# Reading an antibody's interface with a ParE-like toxin

The target is the ParE-like toxin of a type II toxin-antitoxin system from Caenispirillum bisanense: MTHLVALPRFQKAAKKMRPAEKAALHDAIRAVVADPAVGDMKVGDLAGTRVHKYRYQATQMLLAYSVSDDGGTITLQAIGTHENFYRDLKRD

The starting binder is an antibody Fv: VH: EVQLVESGGGLVQPGGSLRLSCAASGFTVGSYDMHWVRQAPGKGLEWVSAIKGNTGKTYYADSVKGRFTISRDNSKNTLYLQMNSLRAEDTAVYYCARERYSDNDPWEEKWVWGQGTLVTVSS VL: DIQMTQSPSSLSASVGDRVTITCQASQDIIYALNWYQQKPGKAPKLLIYDADDLDTGVPSRFSGSGSGTDFTFTISSLQPEDIATYYCQQGLLYPYTFGQGTKVEIK

In silico complex, binder last:
């Protein structure tokens, strides 16, 4: 049984989205829940974080998450676009 | 304007089958996520099934998986629910509902419901 | 499945009263929480989507708040036409799930 947790940073980003952006995000979250390994595992300072890429219209979006050691919890960490996403993710 | 009209409900014996229809007007069913939601007499709402507008993927509540099939016919602008192996606990009013996923028209309602069709499963 | 727990199951209030209904999700649903009104013999009608956004044509006396797992629905000044059963619903993960409903009556 997989449970979701959304970090405050993620909550804030999701709240600002337009309805169609939220719909694309929800589909991306459903993809992560269906297969927690779908995102690319990051290394270095971001070890333990996976990033799932999805599209919203012409924009590539990034969904950062982690999976607990027992696979039971997925923590949604951040969403954003390509360049600023990794820089902002590292600050926390 | 935007309307959803369900039909095909009725009385059926356990183990029987029914096909529900939802005729849509004022929008194209393939441009929206479409749902079936049911309500047993005197009870709350229970989500049954969905078909995604953009992908056509289908989803079901565990209570109906393997017995019910959601589908759509875009040429007739109609949503269907094929119900097989019906049980007494399937007795309910069945609602067709539309869920918006685009922002093409910001004045558009996010959810629109039909008025329901009654299915009674009884010996 | 995500369980949705509404409180209270029923309430009575006077015209003009502030009415508050709560909804708790069994796991984080971010903002994917809708509120519906259902009058006897009628289909449900969406009032609030994504926790706090009013649907088109919904009177401003209805509002919603919350995020994560805890959500609140408020009628700022109860009117006679607001007699109904109110449902919360999560729309993040399939299967979508509803709270058990809150029946609102006038004293």
């Amino acid at each position: 049984m997989t449970h979701l947790v959304a970090l405050p940073r993620f909550q804030k980003a999701a709240k600002k989205m337009r309805p169609a952006e939220k719909a694309a995000l929800h589909d991306a979250i459903r993809a992560v829940v269906a297969d927690p390994a779908v995102g690319d595992m990051k290394v270095g300072d971001l070890a333990g974080t996976r990033v799932h890429k999805y599209r919203y219209q012409a924009t590539q979006m990034l969904l950062a998450y982690s999976v607990s050691d027992d696979g039971g919890t997925i923590t949604l960490q951040a969403i954003g676009t390509h360049e600023n996403f990794y820089r902002d993710l590292k600050r926390d | 304007e935007v309307q959803l009209v369900e039909s095909g409900g009725g009385l059926v014996q356990p183990g029987g089958s029914l096909r529900l229809s939802c005729a849509a007007s004022g929008f194209t069913v393939g441009s929206y996520d479409m749902h079936w939601v049911r309500q047993a007499p005197g009870k709350g709402l229970e989500w049954v099934s969905a078909i995604k507008g953009n992908t056509g993927k289908t989803y079901y509540a565990d209570s109906v998986k393997g017995r019910f099939t959601i589908s759509r016919d875009n040429s007739k602008n109609t949503l269907y629910l094929q119900m097989n192996s019906l049980r007494a606990e399937d007795t309910a009013v069945y609602y067709c509902a539309r869920e918006r996923y685009s922002d093409n028209d910001p004045w558009e309602e996010k959810w629109v419901w039909g008025q329901g069709t009654l299915v009674t499963v009884s010996s | 499945d995500i369980q949705m727990t509404q409180s209270p199951s029923s309430l009575s209030a006077s015209v003009g009263d502030r009415v508050t209904i709560t909804c708790q999700a069994s796991q984080d649903i971010i903002y994917a929480l809708n509120w519906y009104q259902q009058k006897p013999g009628k289909a449900p009608k969406l009032l609030i989507y994504d926790a706090d956004d009013l649907d088109t044509g919904v009177p401003s006396r209805f509002s919603g708040s919350g995020s994560g797992t805890d959500f609140t629905f408020t009628i700022s000044s109860l009117q006679p036409e607001d007699i109904a059963t109110y449902y919360c619903q999560q729309g993040l993960l399939y299967p979508y799930t509803f709270g058990q409903g809150t029946k609102v009556e006038i004293k």

The site spans a strand near the target's N-terminus and an adjoining helical surface, where hydrophobic residues such as L4, F10, I29 and V33 lie among the positive charges of K15, R18, K22 and R30. All structures and binding effects here are computed predictions, not measurements.

Binder residues are marked HC (heavy chain) or LC (light chain) and numbered sequentially along each chain. Unmarked residues are the target's. Each variant is compared with the baseline, the best design so far.

## The light chain's CDR-L1 and CDR-L3

With LC I30T, predicted binding drops. The isoleucine in CDR-L1 rests against F10 and Q11, while threonine only grazes them and A6. A smaller, more polar side chain probably leaves this patch underfilled.

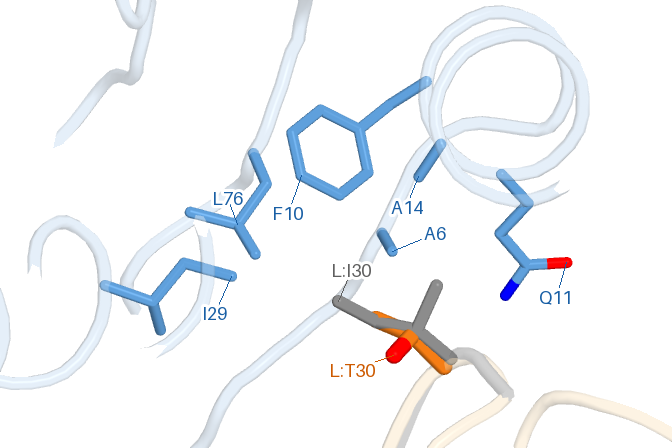
LC I30T near target A6, F10 and Q11, with the old side chain gray, the new one orange and target residues blue. Throughout, dashed lines are the polar contacts of just the one model drawn; a bond that most other predictions lack is treated as absent in the text.

LC G91M is predicted to bind more weakly than the baseline. This CDR-L3 position hydrogen bonds to R30 through its backbone either way, and LC Y96 even gains packing against R30. The contacts do not explain the loss.

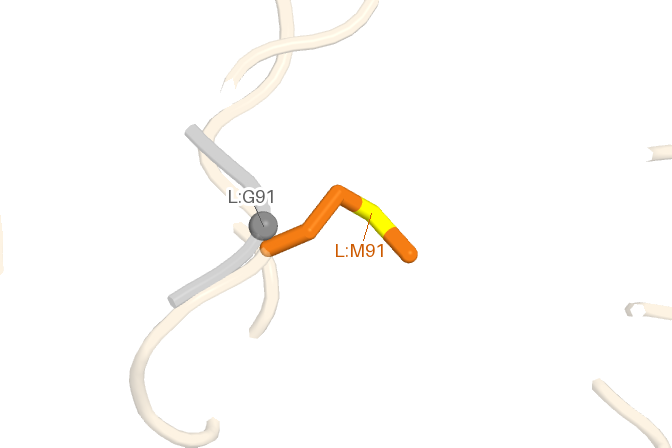
A close-up of LC G91M.

LC Y94Q weakens modelled binding. The CDR-L3 tyrosine lies against R30, whereas glutamine finds no lasting contact. An aromatic ring offers arginine a broad surface that a flexible amide apparently cannot replace.

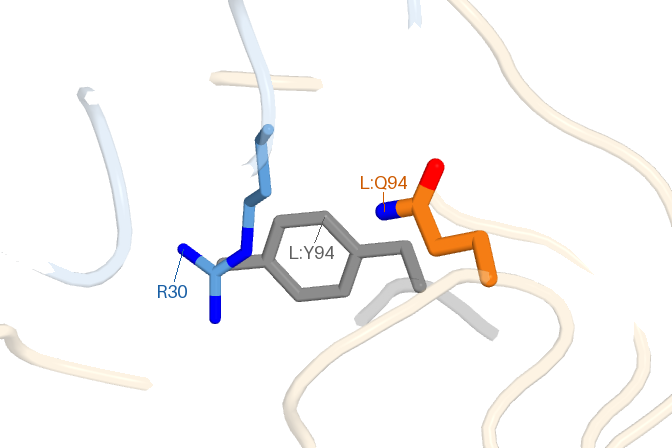
LC Y94Q beside target R30.

Between the baseline and LC I30K, the better predicted binder is the baseline, by far. The variant cannot be placed reliably on the target, so its contacts are unknown. Bringing a charge to the spot where isoleucine meets F10 is plausibly costly.

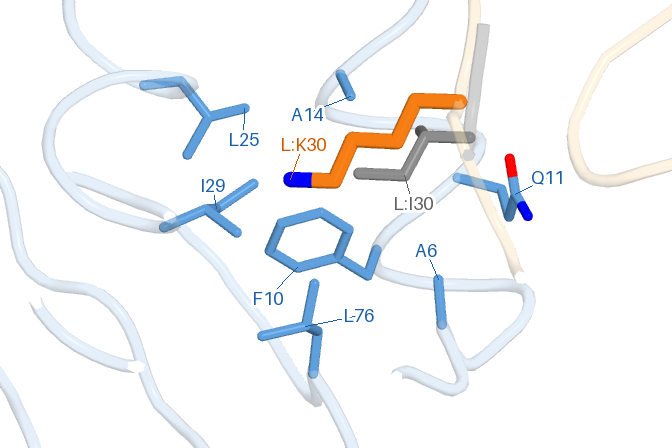
LC I30K laid onto the earlier design's pose, near target F10, Q11, L25 and I29.

Given LC L92F, computed binding falls sharply. The CDR-L3 leucine touches H26 and hydrogen bonds to R30 through its backbone. Phenylalanine may be too bulky here, though the variant yields no trustworthy pose to check.

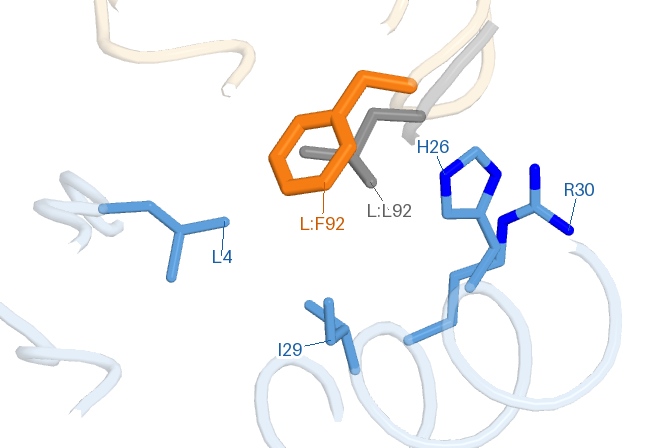
LC L92F among target L4, H26, I29 and R30.

LC Q27R comes out weaker than the baseline in the prediction. In CDR-L1, glutamine sits against H3 and hydrogen bonds to the backbone of L4. Arginine keeps H3 and reaches M1, but bonds to the backbone of T2 instead. That loop residue may be a poorer anchor than the strand.

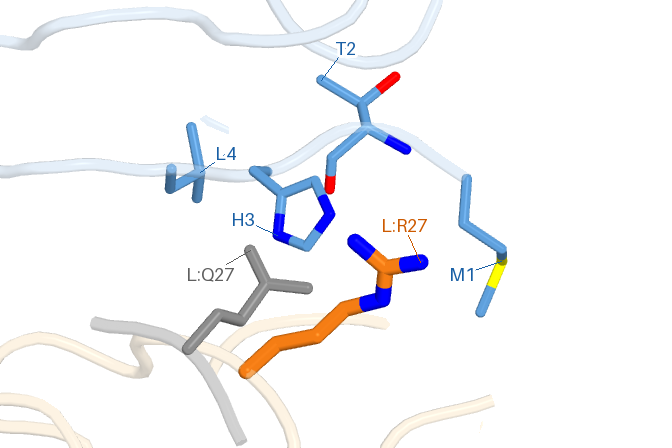
LC Q27R alongside target M1, T2, H3 and L4.

LC L93M has essentially no effect on predicted binding, so leucine stays. Methionine keeps this CDR-L3 position's contacts with R30 and V33 but loses L4, while LC Y31 gains packing and a hydrogen bond with H26. Another hydrophobic side chain of similar size seems acceptable.

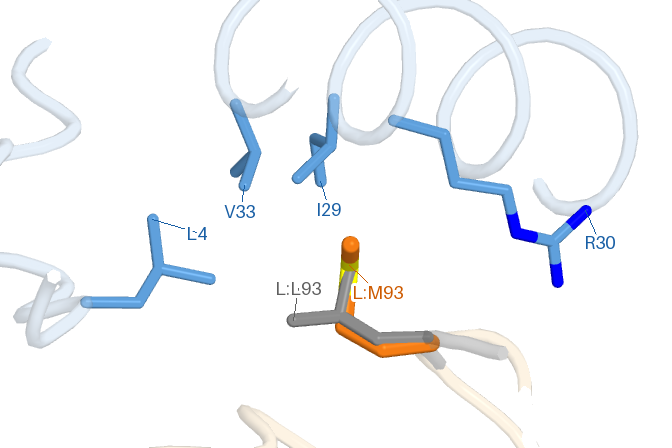
LC L93M with target L4, I29, R30 and V33.

Of the baseline and LC G91P, the better predicted binder is the variant, which becomes the new baseline. The backbone hydrogen bond to R30 is unchanged. Proline may hold the loop in its binding shape, restricting the backbone as neither glycine nor methionine can.

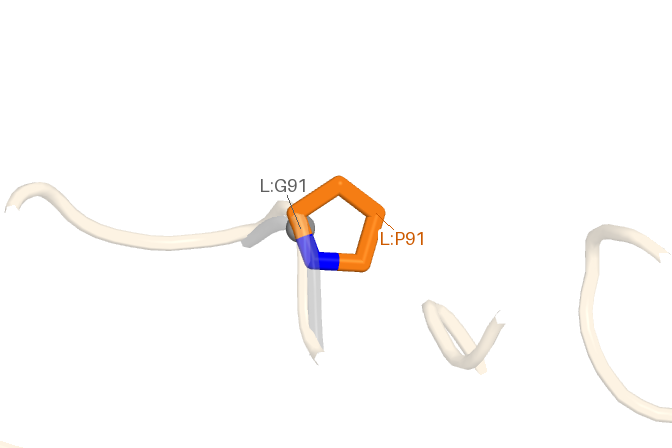
A close-up of LC G91P.

With LC A32V, predicted binding rises, and the mutation is carried forward. Alanine in CDR-L1 hardly reaches H26, while valine settles against it, suggesting that the two extra methyl groups fill a gap. Nearby, LC I30 picks up A6, and LC D53 forms a salt bridge with K15.

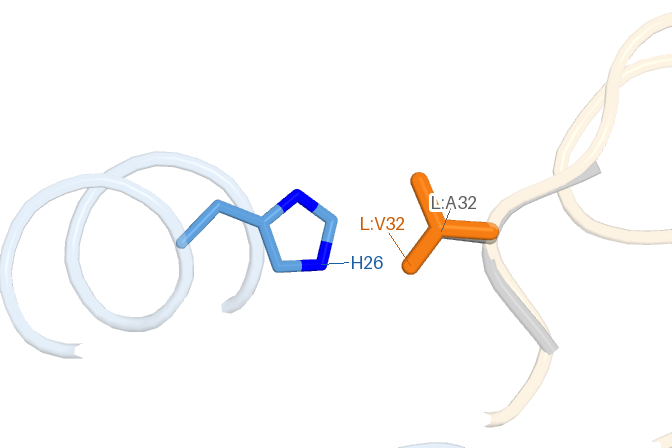
LC A32V beside target H26.

## Around K15, R30 and R18

LC D52Q is modelled as far weaker than the baseline. The CDR-L2 aspartate forms a salt bridge with K15, but neutral glutamine makes no stable contact, and the bridge from LC D53 to K15 goes too. Losing both likely outweighs the contacts gained by LC Q27 with T2 and LC I30 with F10.

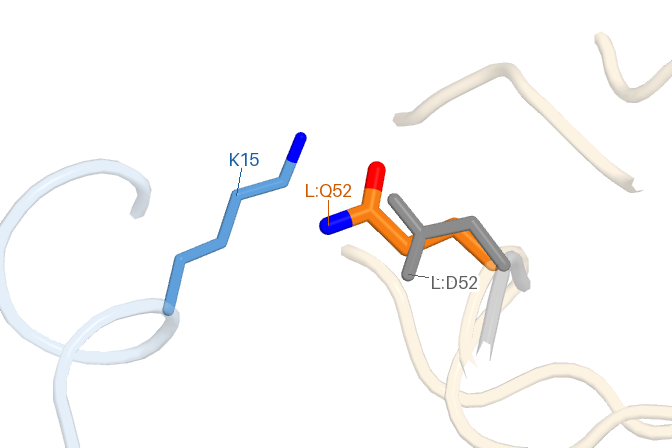
LC D52Q beside target K15.

LC Y94D greatly weakens predicted binding. Aspartate might look like a natural partner for R30, yet it gives up the tyrosine's packing without forming a salt bridge. New contacts from HC K110 to P19 and LC I30 to F10 do not compensate. As with glutamine, the missing ring seems to be the problem.

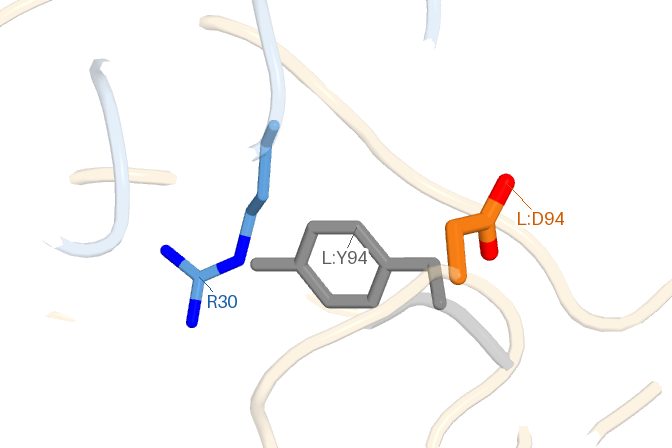
LC Y94D beside target R30.

Between the baseline and HC D103V, the prediction favors neither, and aspartate stays. This CDR-H3 residue contacts R18 and A20, with a salt bridge to R18 and hydrogen bonds to Y56 and the A20 backbone. Valine retains only the packing against A20. Those polar bonds may barely repay the cost of shedding water.

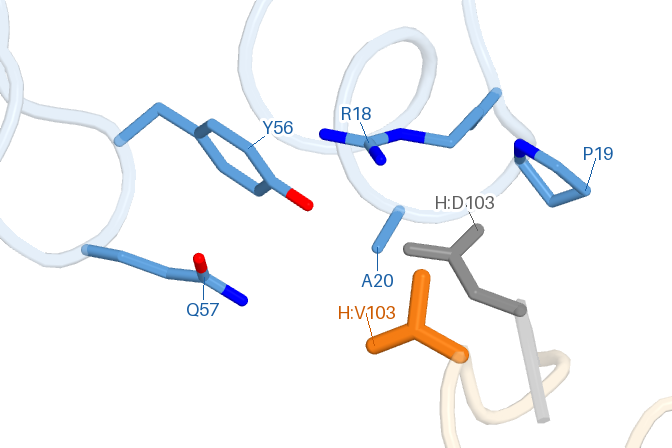
HC D103V near target R18, P19, A20 and Y56.

## CDR-L3 along the helix from H26 to V33

Given LC L92M, expected binding drops steeply. Methionine preserves leucine's contacts with H26 and I29 and its backbone bond to R30, although HC D103 loses its hydrogen bonds to A20 and Y56. Since HC D103V loses those without penalty, the contacts leave this result unexplained.

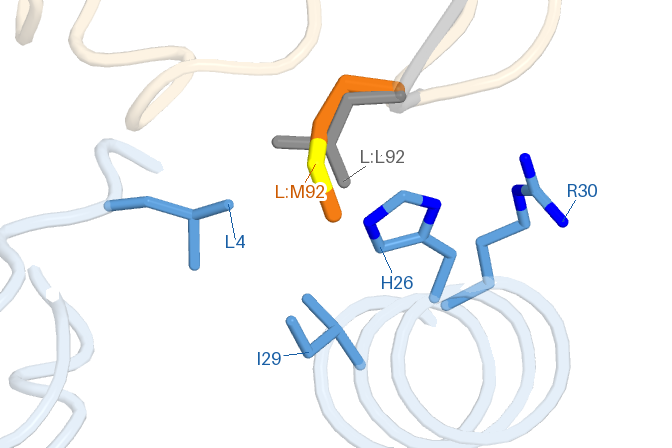
LC L92M among target L4, H26, I29 and R30.

LC L92F, now on the current baseline, is again predicted to be far weaker. The ring keeps I29 and the backbone bond to R30 survives, but H26 is traded for L4. HC D103 loses its R18 packing and Y56 bond, and LC I30 loses A6. Together with the methionine result, this suggests a site that fits leucine's particular branched shape.

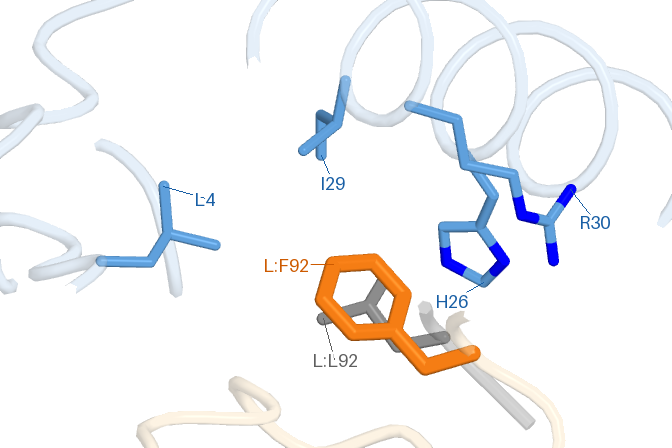
LC L92F with target L4, H26, I29 and R30.

LC L93D severely weakens computed binding. Leucine sits against L4 and V33 in this baseline, and the variant has no dependable pose. A carboxylate is presumably a poor match for those nonpolar neighbors.

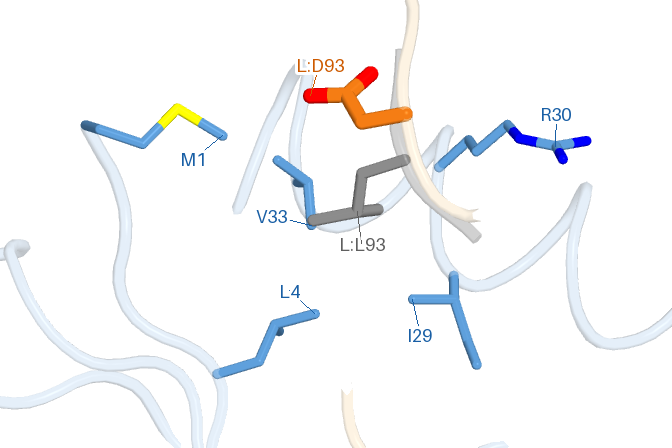
LC L93D near target L4, I29, R30 and V33.

## CDR-L2 and the CDR3 loops

Of the baseline and LC D50I, the baseline is much the better predicted binder. Isoleucine replaces a CDR-L2 salt bridge to K22 with packing against K22 and A23. LC I30 also loses its packing with A6 and Q11, and LC Y31 its hydrogen bond to H26. Nonpolar contact appears to be no substitute for this charge pair.

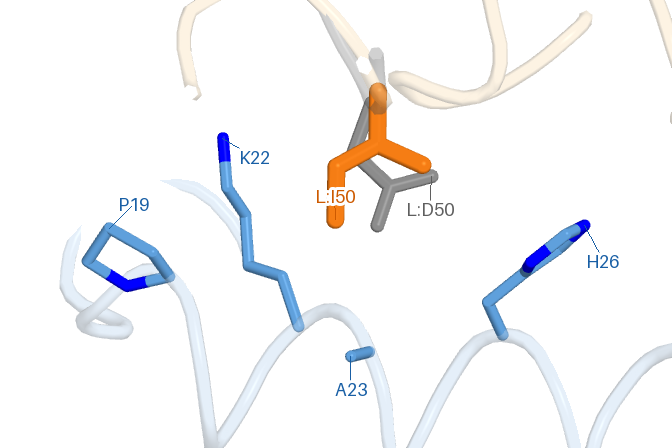
LC D50I near target K22 and A23, with the old binder laid onto the new pose.

With HC E109S, predicted binding rises, and this variant becomes the baseline. Neither residue holds a steady contact with the target from this CDR-H3 position. The benefit may be indirect, perhaps through loop shape, but the contacts do not show why.

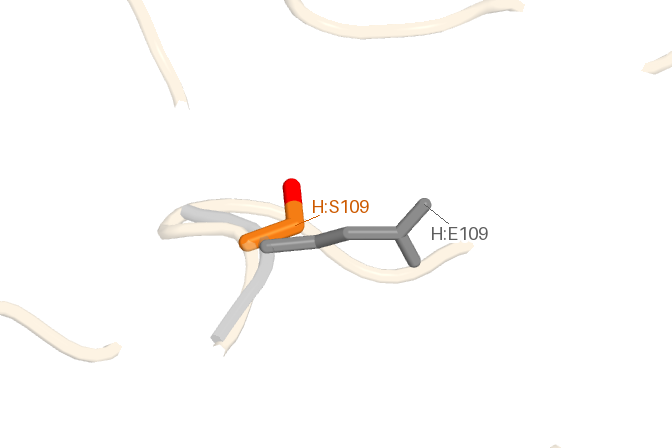
A close-up of HC E109S.

LC L93T is far weaker than the baseline in the prediction. Leucine presses against V33, which the shorter threonine only brushes. Elsewhere, HC K110 replaces HC Y101 against P19, and hydrogen bonds from LC Q27 to L4 and LC S67 to Q11 disappear. The position seems to need the nonpolar reach that leucine and methionine share.

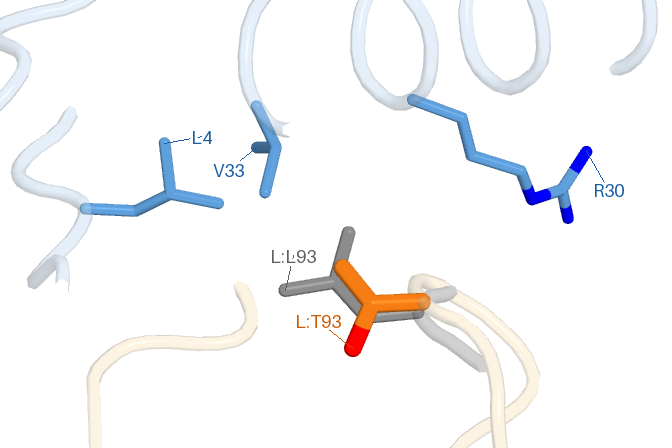
LC L93T near target L4, R30 and V33.

## The whole interface

The best design overall carries LC G91P + LC A32V + HC E109S and is predicted to bind far better than the start: VH: EVQLVESGGGLVQPGGSLRLSCAASGFTVGSYDMHWVRQAPGKGLEWVSAIKGNTGKTYYADSVKGRFTISRDNSKNTLYLQMNSLRAEDTAVYYCARERYSDNDPWESKWVWGQGTLVTVSS VL: DIQMTQSPSSLSASVGDRVTITCQASQDIIYVLNWYQQKPGKAPKLLIYDADDLDTGVPSRFSGSGSGTDFTFTISSLQPEDIATYYCQQPLLYPYTFGQGTKVEIK

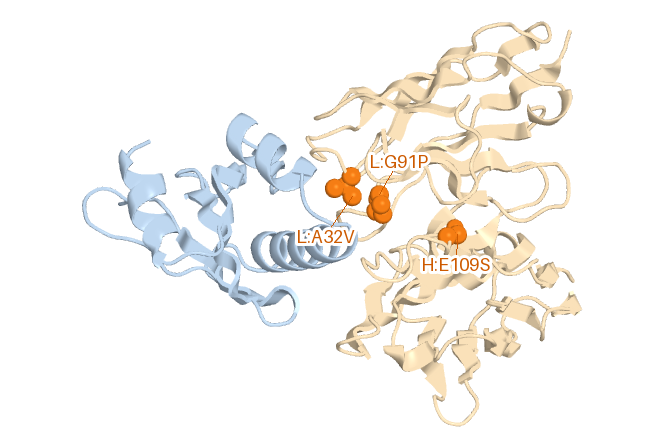
The final complex, with the target pale blue, the binder pale orange and side chains that differ from the start as orange spheres.

The predictions favor an interface carried mainly by the light chain, with closely fitted hydrophobic side chains: LC I30 near A6 and Q11, LC V32 on H26, LC L92 against H26 and I29, and leucine or methionine at LC 93 against V33. Around R30, they prefer a rigid proline at LC 91 and the aromatic ring of LC Y94.

Among polar contacts, they favor aspartates at LC 50 and LC 52 to pair with K22 and K15, and glutamine at LC 27 to bond with the target's strand. On the heavy chain, serine is preferred to glutamate at HC 109, while HC 103 accepts valine despite the aspartate's many contacts.

The changes to avoid, by these predictions, are neutralizing either of those light chain aspartates, putting polar or charged side chains at LC 30 or LC 93, and removing the ring at LC 94. At LC 92, even another hydrophobic residue can be costly.